The surface this antibody Fv covers is mostly loops, with adjoining bits of helix and strand, and it mixes acidic and polar side chains with a few nonpolar ones. It belongs to a lipocalin-like domain-containing protein from the Pseudomonas fluorescens group.

Target: MKLTNPSQTLKPLVCELIGAWRLIEYSVVPLSSPTKHHPLGTRPEGLIIYEQHFMAVHIAGNPLATTAIARQPMAYSGHYTYDERNAVITHHIQLSTYEAWANTDQCRHISIEGNRLQLRSVNPITQDDQAVHATLVWEKQA

Starting Fv: VH: QVQLQQSDAELVKPGASVKISCKASGYTFTDYHIHWVKQKPEQGLEWIGYIDPGDGDTKYNEKFKGKATLTADKSSSTAYMQLNSLTSEDSAVYFCKMIQKGYWGQGTTLTVSS VL: DIVMTQSQKFMSTSLGNRVSVTCKASQNIYNLLAWFQQKPGQSPKTLIYSASNRHSGVPDRFTGSGSGTDFTLTINNVQSEDLAEYFCQQLLIIPYTFGGGTKLEIK

This is the structural model for those sequences.
């Protein structure tokens, strides 16, 4: 069996990003605890769209969640830039339902393997005033 | 407009308790935590704790466990901080605040004097 | 607890100048740092969140920079209304500790 060296895996190209992706996993790990949580449960719903210059995302909330952030939808849009060397995508957010992100940059570690896209927080994000690292896994739509 | 309106200044005797209120308006009260901060002249700012008004969950700075008790009333959109067994060391200005929205209450001055 | 250190207690400057207020964390806090302005007799006002993002209504002459352990609030073109005390706060892990403050005087 041949093992692929991760450092030799093709870094995502912008053309691989173009299109629509369905959310299949939303997980967080708090800085205060090693325990992984799924704020949107086992069947999260969301859509992220990349076109050549713009991106948009909409993630449905869980209306039965006990916390306010998990109940509310998250949607934002703007431009993006991609640093191929470091595999970091930056969302230059213009509009956001989460007001603190409007007109800010949000950096994500990005990887693409087959039809799966992973976006992972570079800096911790804040959820319910607690720092977490978030990982979102997306699947390409036909 | 988001506002956090705090109760008036208090002058109390040592050993008493006091309950400071923080009434929120301009947003959905249960959507954000309310944090409490102590400020003494010359000694700066200390974070006391927060409450989630949605389910009543609280987190405290260990220094204030037993001293402060945080509660919230959804029907009046009001958070409360009770301070027990007051001493002169509790004399300070107390603020409520929101981190996510970046707003501060106007402060409540507590003077503990015999 | 994470110790936040503002090494300059007082700073003095003239109108139109540029000043830099520094804040050092005792451990990596990534970009989870906020800056506040407190004018005499008033409650604090949020200036910067997440190290570099200006809060709504804050003039663009206020900029935040840094990550990890070393952070800077820069005030360009200092105005008379910038007479205040400036505090940092870390928001990584409770207790969410504050720096000791830096008082800015304007000659």

All structures and binding outcomes here are computed, and none has been measured. HC and LC mark the binder's heavy and light chains, each numbered sequentially rather than by an antibody scheme. Each variant is built on the reference, the best design so far.

## HC Tyr50 to Asn, LC Tyr30 to Lys

In the starting Fv, HC Tyr50 hydrogen-bonds to target Gln130, and LC Tyr30 rests against target Leu31 and Pro124. The predicted verdict on this pair is greatly reduced binding. The variant cannot be placed reliably, so losing either aromatic ring could be responsible.

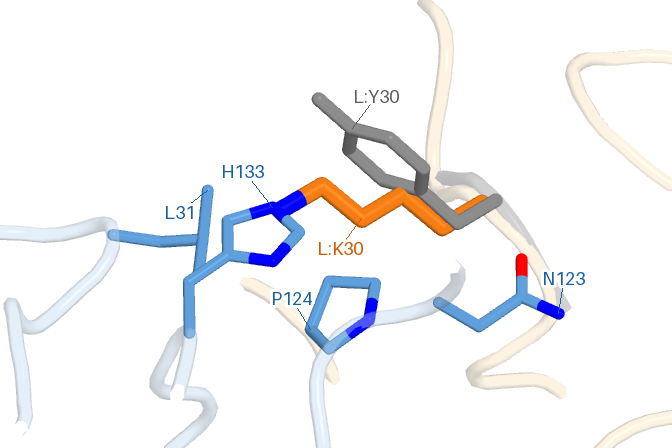
LC Tyr30 to Lys, overlaid on the earlier pose, with the old side chain gray, the new one orange and target residues, including Leu31 and Pro124, blue. Here and below, any dashes link polar atoms that lie close in one sampled model; the discussion ignores those that don't recur across predictions.

## HC Asp31 to Arg, HC Ile99 to Val

HC Asp31 touches target Ala68 and hydrogen-bonds to Gln72, while HC Ile99 grazes target Asp129. This variant is predicted to bind less strongly. No dependable pose emerges, and the charge reversal cannot be separated from the shortening at HC 99.

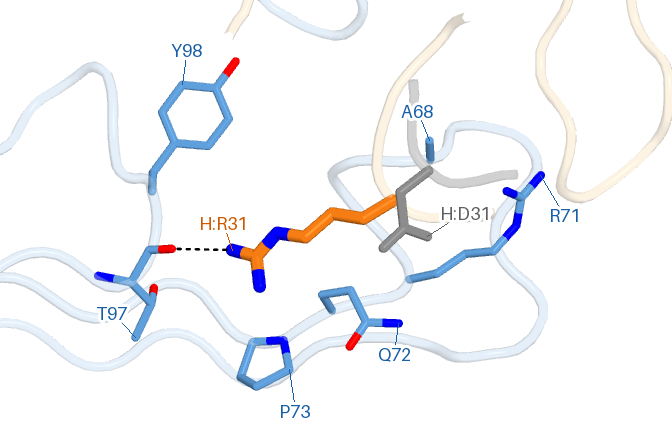
HC Asp31 to Arg, near target Ala68, Arg71 and Gln72.

## LC Tyr30 to Arg

Here only the tyrosine lying on target Leu31 and Pro124 is replaced. Modelled binding suffers badly. There is no trustworthy pose to inspect, but a flexible, charged side chain is plausibly a poor substitute for a ring on this nonpolar patch.

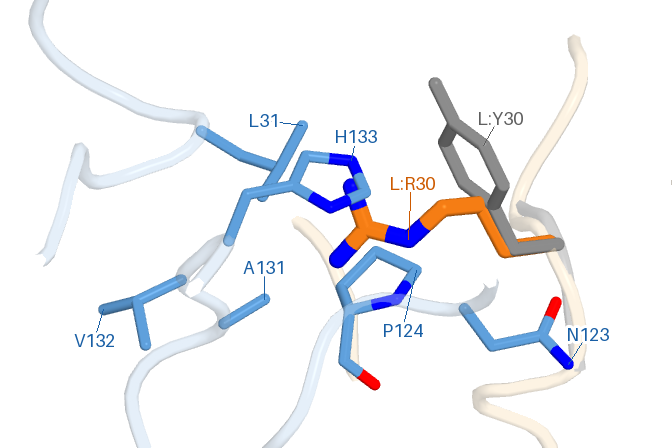
LC Tyr30 to Arg, overlaid on the earlier pose beside target Leu31, Asn123 and Pro124.

## HC Ile99 to Asn, LC Ile93 to Leu

HC Ile99 only brushes target Asp129, and LC Ile93 has no consistent contact. With these replacements, predicted affinity rises, and the variant becomes the reference.

HC Asn99 hydrogen-bonds to Asp129, and LC Leu93 settles against target Leu31 and Ser32. Either a polar partner for the carboxylate or a better nonpolar fit could explain the gain, which comes despite lost hydrogen bonds from HC Asp31 to target Gln72 and HC Tyr50 to target Gln130.

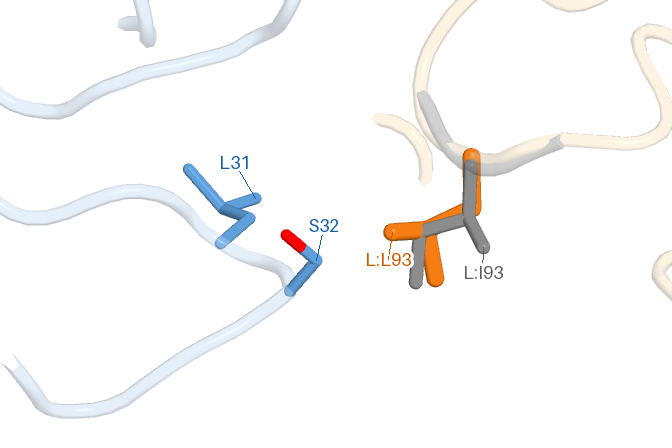
LC Ile93 to Leu, beside target Leu31 and Ser32.

## HC Lys59 to Glu

HC Lys59 has no lasting contact with the target. Following its replacement, the Fv is expected to bind far more weakly.

HC Glu59 just reaches target Gln130. Two hydrogen bonds appear elsewhere, but the LC loses contacts with target Asn123 and Pro124, along with the bond from LC Tyr49 to target Ala100. Extra negative charge near target Asp128 and Asp129 may be the problem.

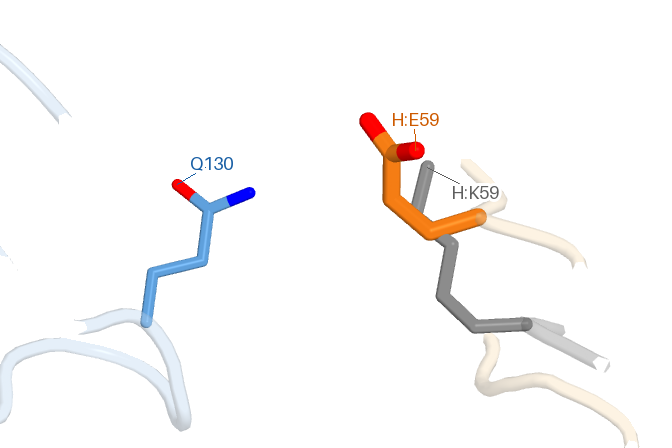
HC Lys59 to Glu, with target Gln130.

## HC His33 to Asn, LC Ile94 to Phe

HC His33 lies against target Asp128 and Asp129 and hydrogen-bonds to both, to Asp128 through its backbone. LC Ile94 has no regular partner. The computed verdict is improved binding, and both replacements are carried forward.

HC Asn33 keeps those bonds and adds one to the Asp128 side chain. LC Phe94 contacts target Ser32 and Gln130, and its backbone bonds to Ser32. HC Tyr50 regains its bond to Gln130, although HC Lys101 loses a salt bridge to target Glu99 and HC Asp52 now sits near Asp128. Either replacement could account for the improvement.

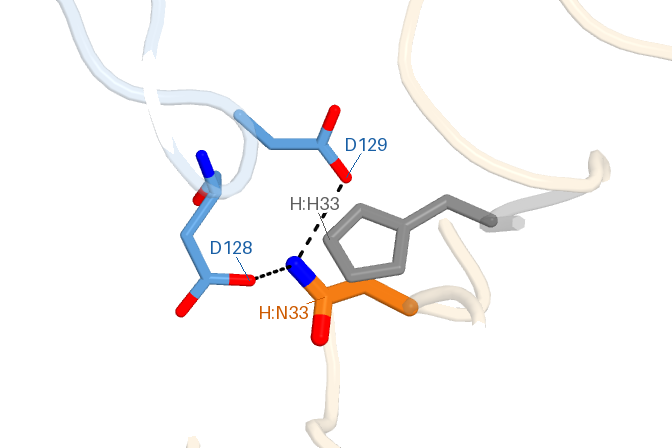
HC His33 to Asn, with target Asp128 and Asp129.

## LC His55 to Tyr, LC Leu93 to Ile

LC His55 makes no stable contact, while LC Leu93 leans on target Leu31. The variant probably binds less strongly, going by the prediction. LC Tyr55 finds no partner either, LC Ile93 scarcely reaches Leu31, and LC Phe94 loses its bond to target Ser32. That suggests a loosened LC loop, though neither replacement is tested alone.

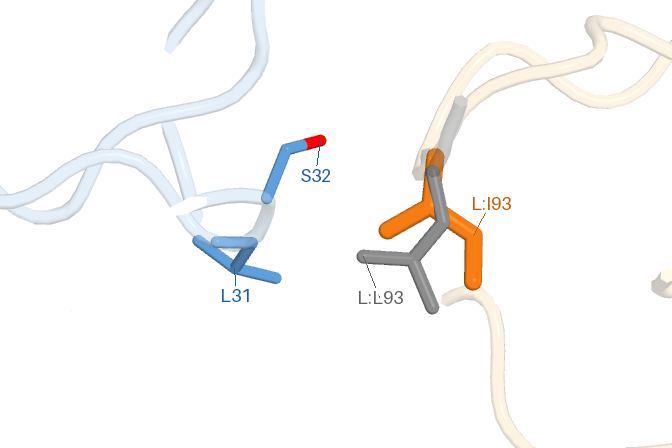
LC Leu93 to Ile, next to target Leu31 and Ser32.

## HC Asn33 to Tyr

HC Asn33 hydrogen-bonds to target Asp128 and Asp129. With tyrosine there, predicted binding suffers severely. No reliable pose is found, but the bulky ring probably cannot reproduce the amide's close polar fit.

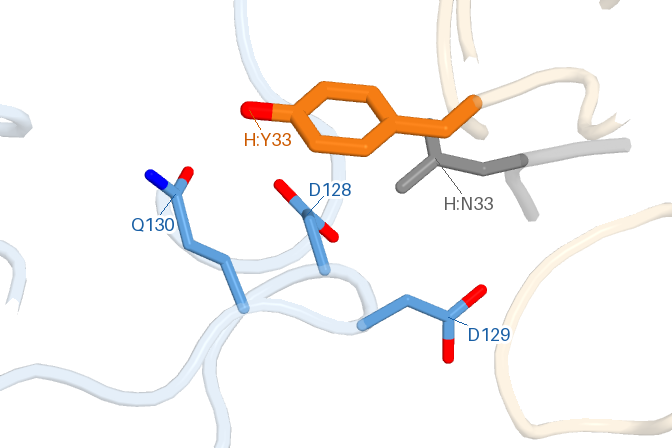
HC Asn33 to Tyr, by target Asp128, Asp129 and Gln130.

## HC Asn99 to Gly, LC Phe94 to Leu

In the current reference, HC Asn99 only skims target Asp129, while LC Phe94 engages target Ser32 and Gln130. With both replaced, computed affinity falls. HC Gly99 still skims Asp129, but LC Leu94 holds no steady contact. The missing ring is the likelier cause, although glycine's flexibility could contribute.

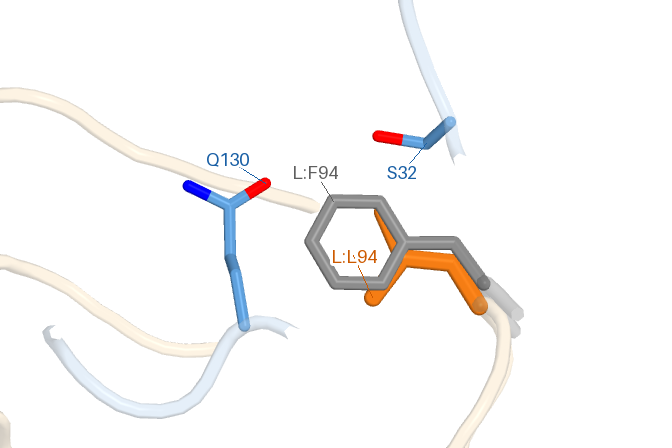
LC Phe94 to Leu, with target Ser32 and Gln130.

## HC Asp52 to Asn

HC Asp52 sits close to another negative charge, target Asp128. Following this replacement, the Fv is predicted to bind more strongly, and it becomes the reference.

HC Asn52 lightly touches target Thr66, Thr67 and Asp128, and HC Asp31 gains a backbone-to-backbone hydrogen bond with target Ala68. Asparagine keeps the shape while dropping the charge, so relief of repulsion is the likely reason.

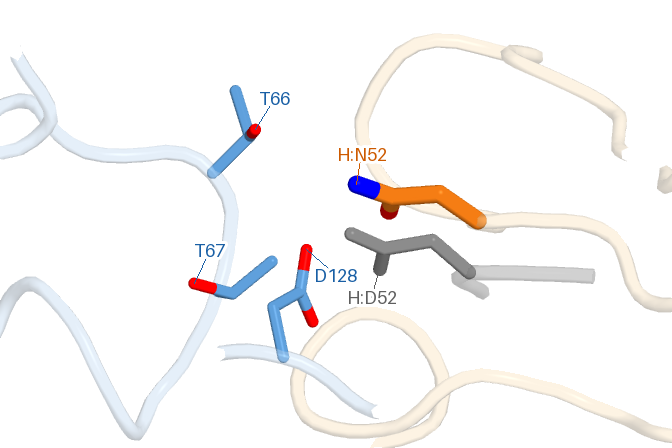
HC Asp52 to Asn, near target Thr66, Thr67 and Asp128.

## HC Gly54 to Leu, LC Leu93 to Ile

HC Gly54 grazes target Thr66, and LC Leu93 contacts target Leu31. The modelled verdict is essentially unchanged binding, so the reference stays. HC Leu54 rests on Thr66, HC Asn52 bonds to that residue's backbone, and LC Ile93 meets target Leu31 and Ser32. These contacts may be worth little, or the replacements may offset each other.

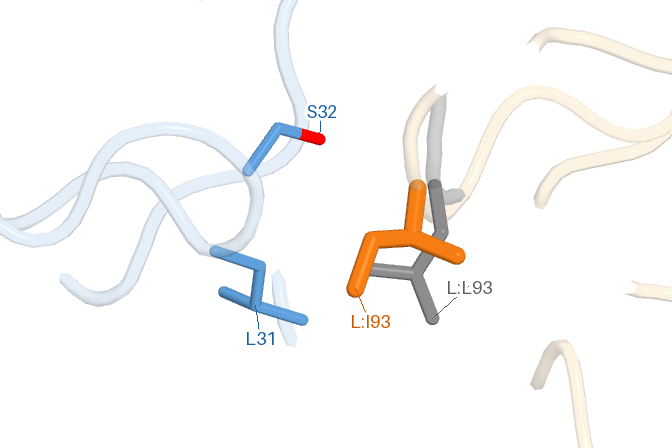
LC Leu93 to Ile, shown with target Leu31 and Ser32.

## LC Tyr30 to Leu, LC Phe94 to Tyr

LC Tyr30 now lies on target Asn123 and Pro124, and LC Phe94 on target Ser32 and Gln130. This variant is expected to bind much less strongly. The Fv adopts a different pose, with LC Leu30 against target Ile69, Tyr98 and Trp101, and LC Tyr94 without a stable partner. One or both of the replaced residues presumably help set the reference orientation.

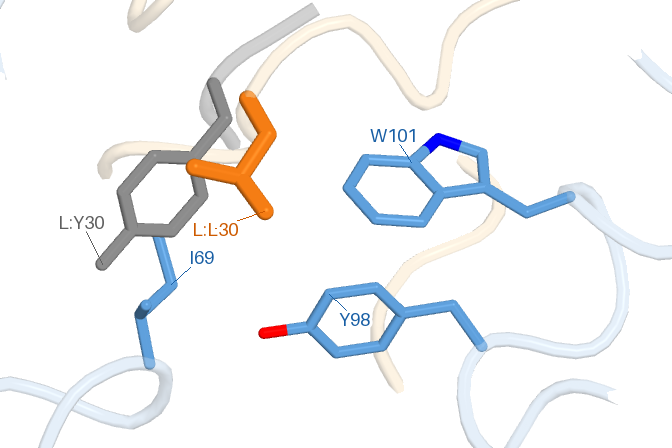
LC Tyr30 to Leu, with the old binder overlaid on the new pose near target Ile69, Tyr98 and Trp101.

## HC Tyr32 to Leu, HC Tyr50 to Lys

HC Tyr32 touches target Ala68, while HC Tyr50 lies against target Asp129 and bonds to Gln130. For this pair, predicted binding suffers. HC Leu32 loses steady contact, HC Lys50 bonds to the backbone of target Asp128, and HC Asn33 lets go of Asp129. The new bond apparently cannot repay the losses.

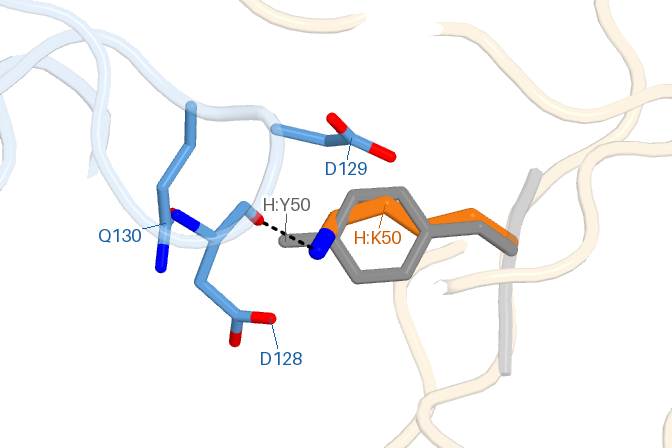
HC Tyr50 to Lys, beside target Asp128, Asp129 and Gln130.

## HC Tyr50 to Arg

This time the tyrosine contacting target Asp129 and Gln130 is replaced alone, and modelled affinity falls. HC Arg50 forms salt bridges with target Asp128 and Asp129, but the pose shifts. HC Asp57 ends up near Asp128, and contacts with target Ala68, Asn123 and Pro124 are lost. Matching charges locally seems to cost too much elsewhere.

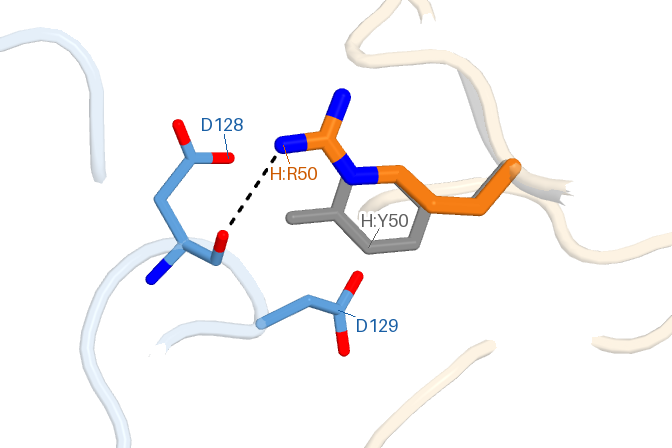
HC Tyr50 to Arg, with the old binder overlaid on the new pose by target Asp128 and Asp129.

## The design and its interface

The best design overall carries HC His33 to Asn, HC Asp52 to Asn, HC Ile99 to Asn, LC Ile93 to Leu and LC Ile94 to Phe. It is predicted to bind far better than the starting Fv, with a confidently modelled interface.

Final Fv: VH: QVQLQQSDAELVKPGASVKISCKASGYTFTDYNIHWVKQKPEQGLEWIGYINPGDGDTKYNEKFKGKATLTADKSSSTAYMQLNSLTSEDSAVYFCKMNQKGYWGQGTTLTVSS VL: DIVMTQSQKFMSTSLGNRVSVTCKASQNIYNLLAWFQQKPGQSPKTLIYSASNRHSGVPDRFTGSGSGTDFTLTINNVQSEDLAEYFCQQLLLFPYTFGGGTKLEIK

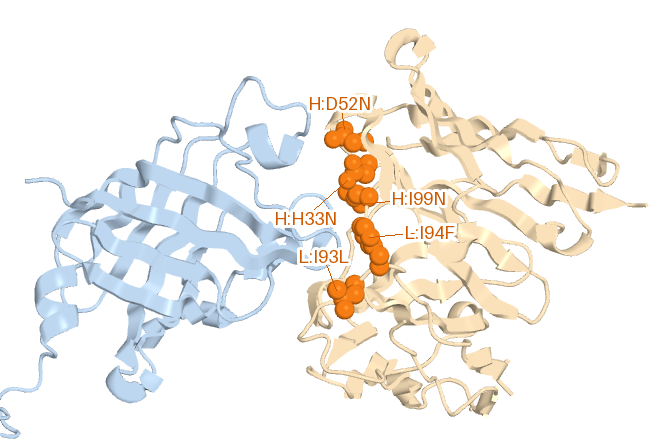
The whole final complex, with the target pale blue, the binder pale orange and side chains that differ from the start as orange spheres.

The predictions favor uncharged hydrogen-bonding partners around target Asp128, Asp129 and Gln130: a compact amide at HC 33, plus HC His35, HC Tyr50 and LC Tyr96, with asparagine rather than aspartate at HC 52. They also favor aromatic and nonpolar LC packing, with Tyr30 on target Asn123 and Pro124, Leu92 and Leu93 on target Leu31, and Phe94 on target Ser32 and Gln130. HC Asp31 and HC Tyr32 hold target Ala68, with the aspartate also forming a salt bridge to target Arg71.

They argue against acids at HC 52 or HC 59, tyrosine at HC 33, and giving up the rings at LC 30 or LC 94. Even beside two target aspartates, they prefer tyrosine at HC 50 to a positive charge.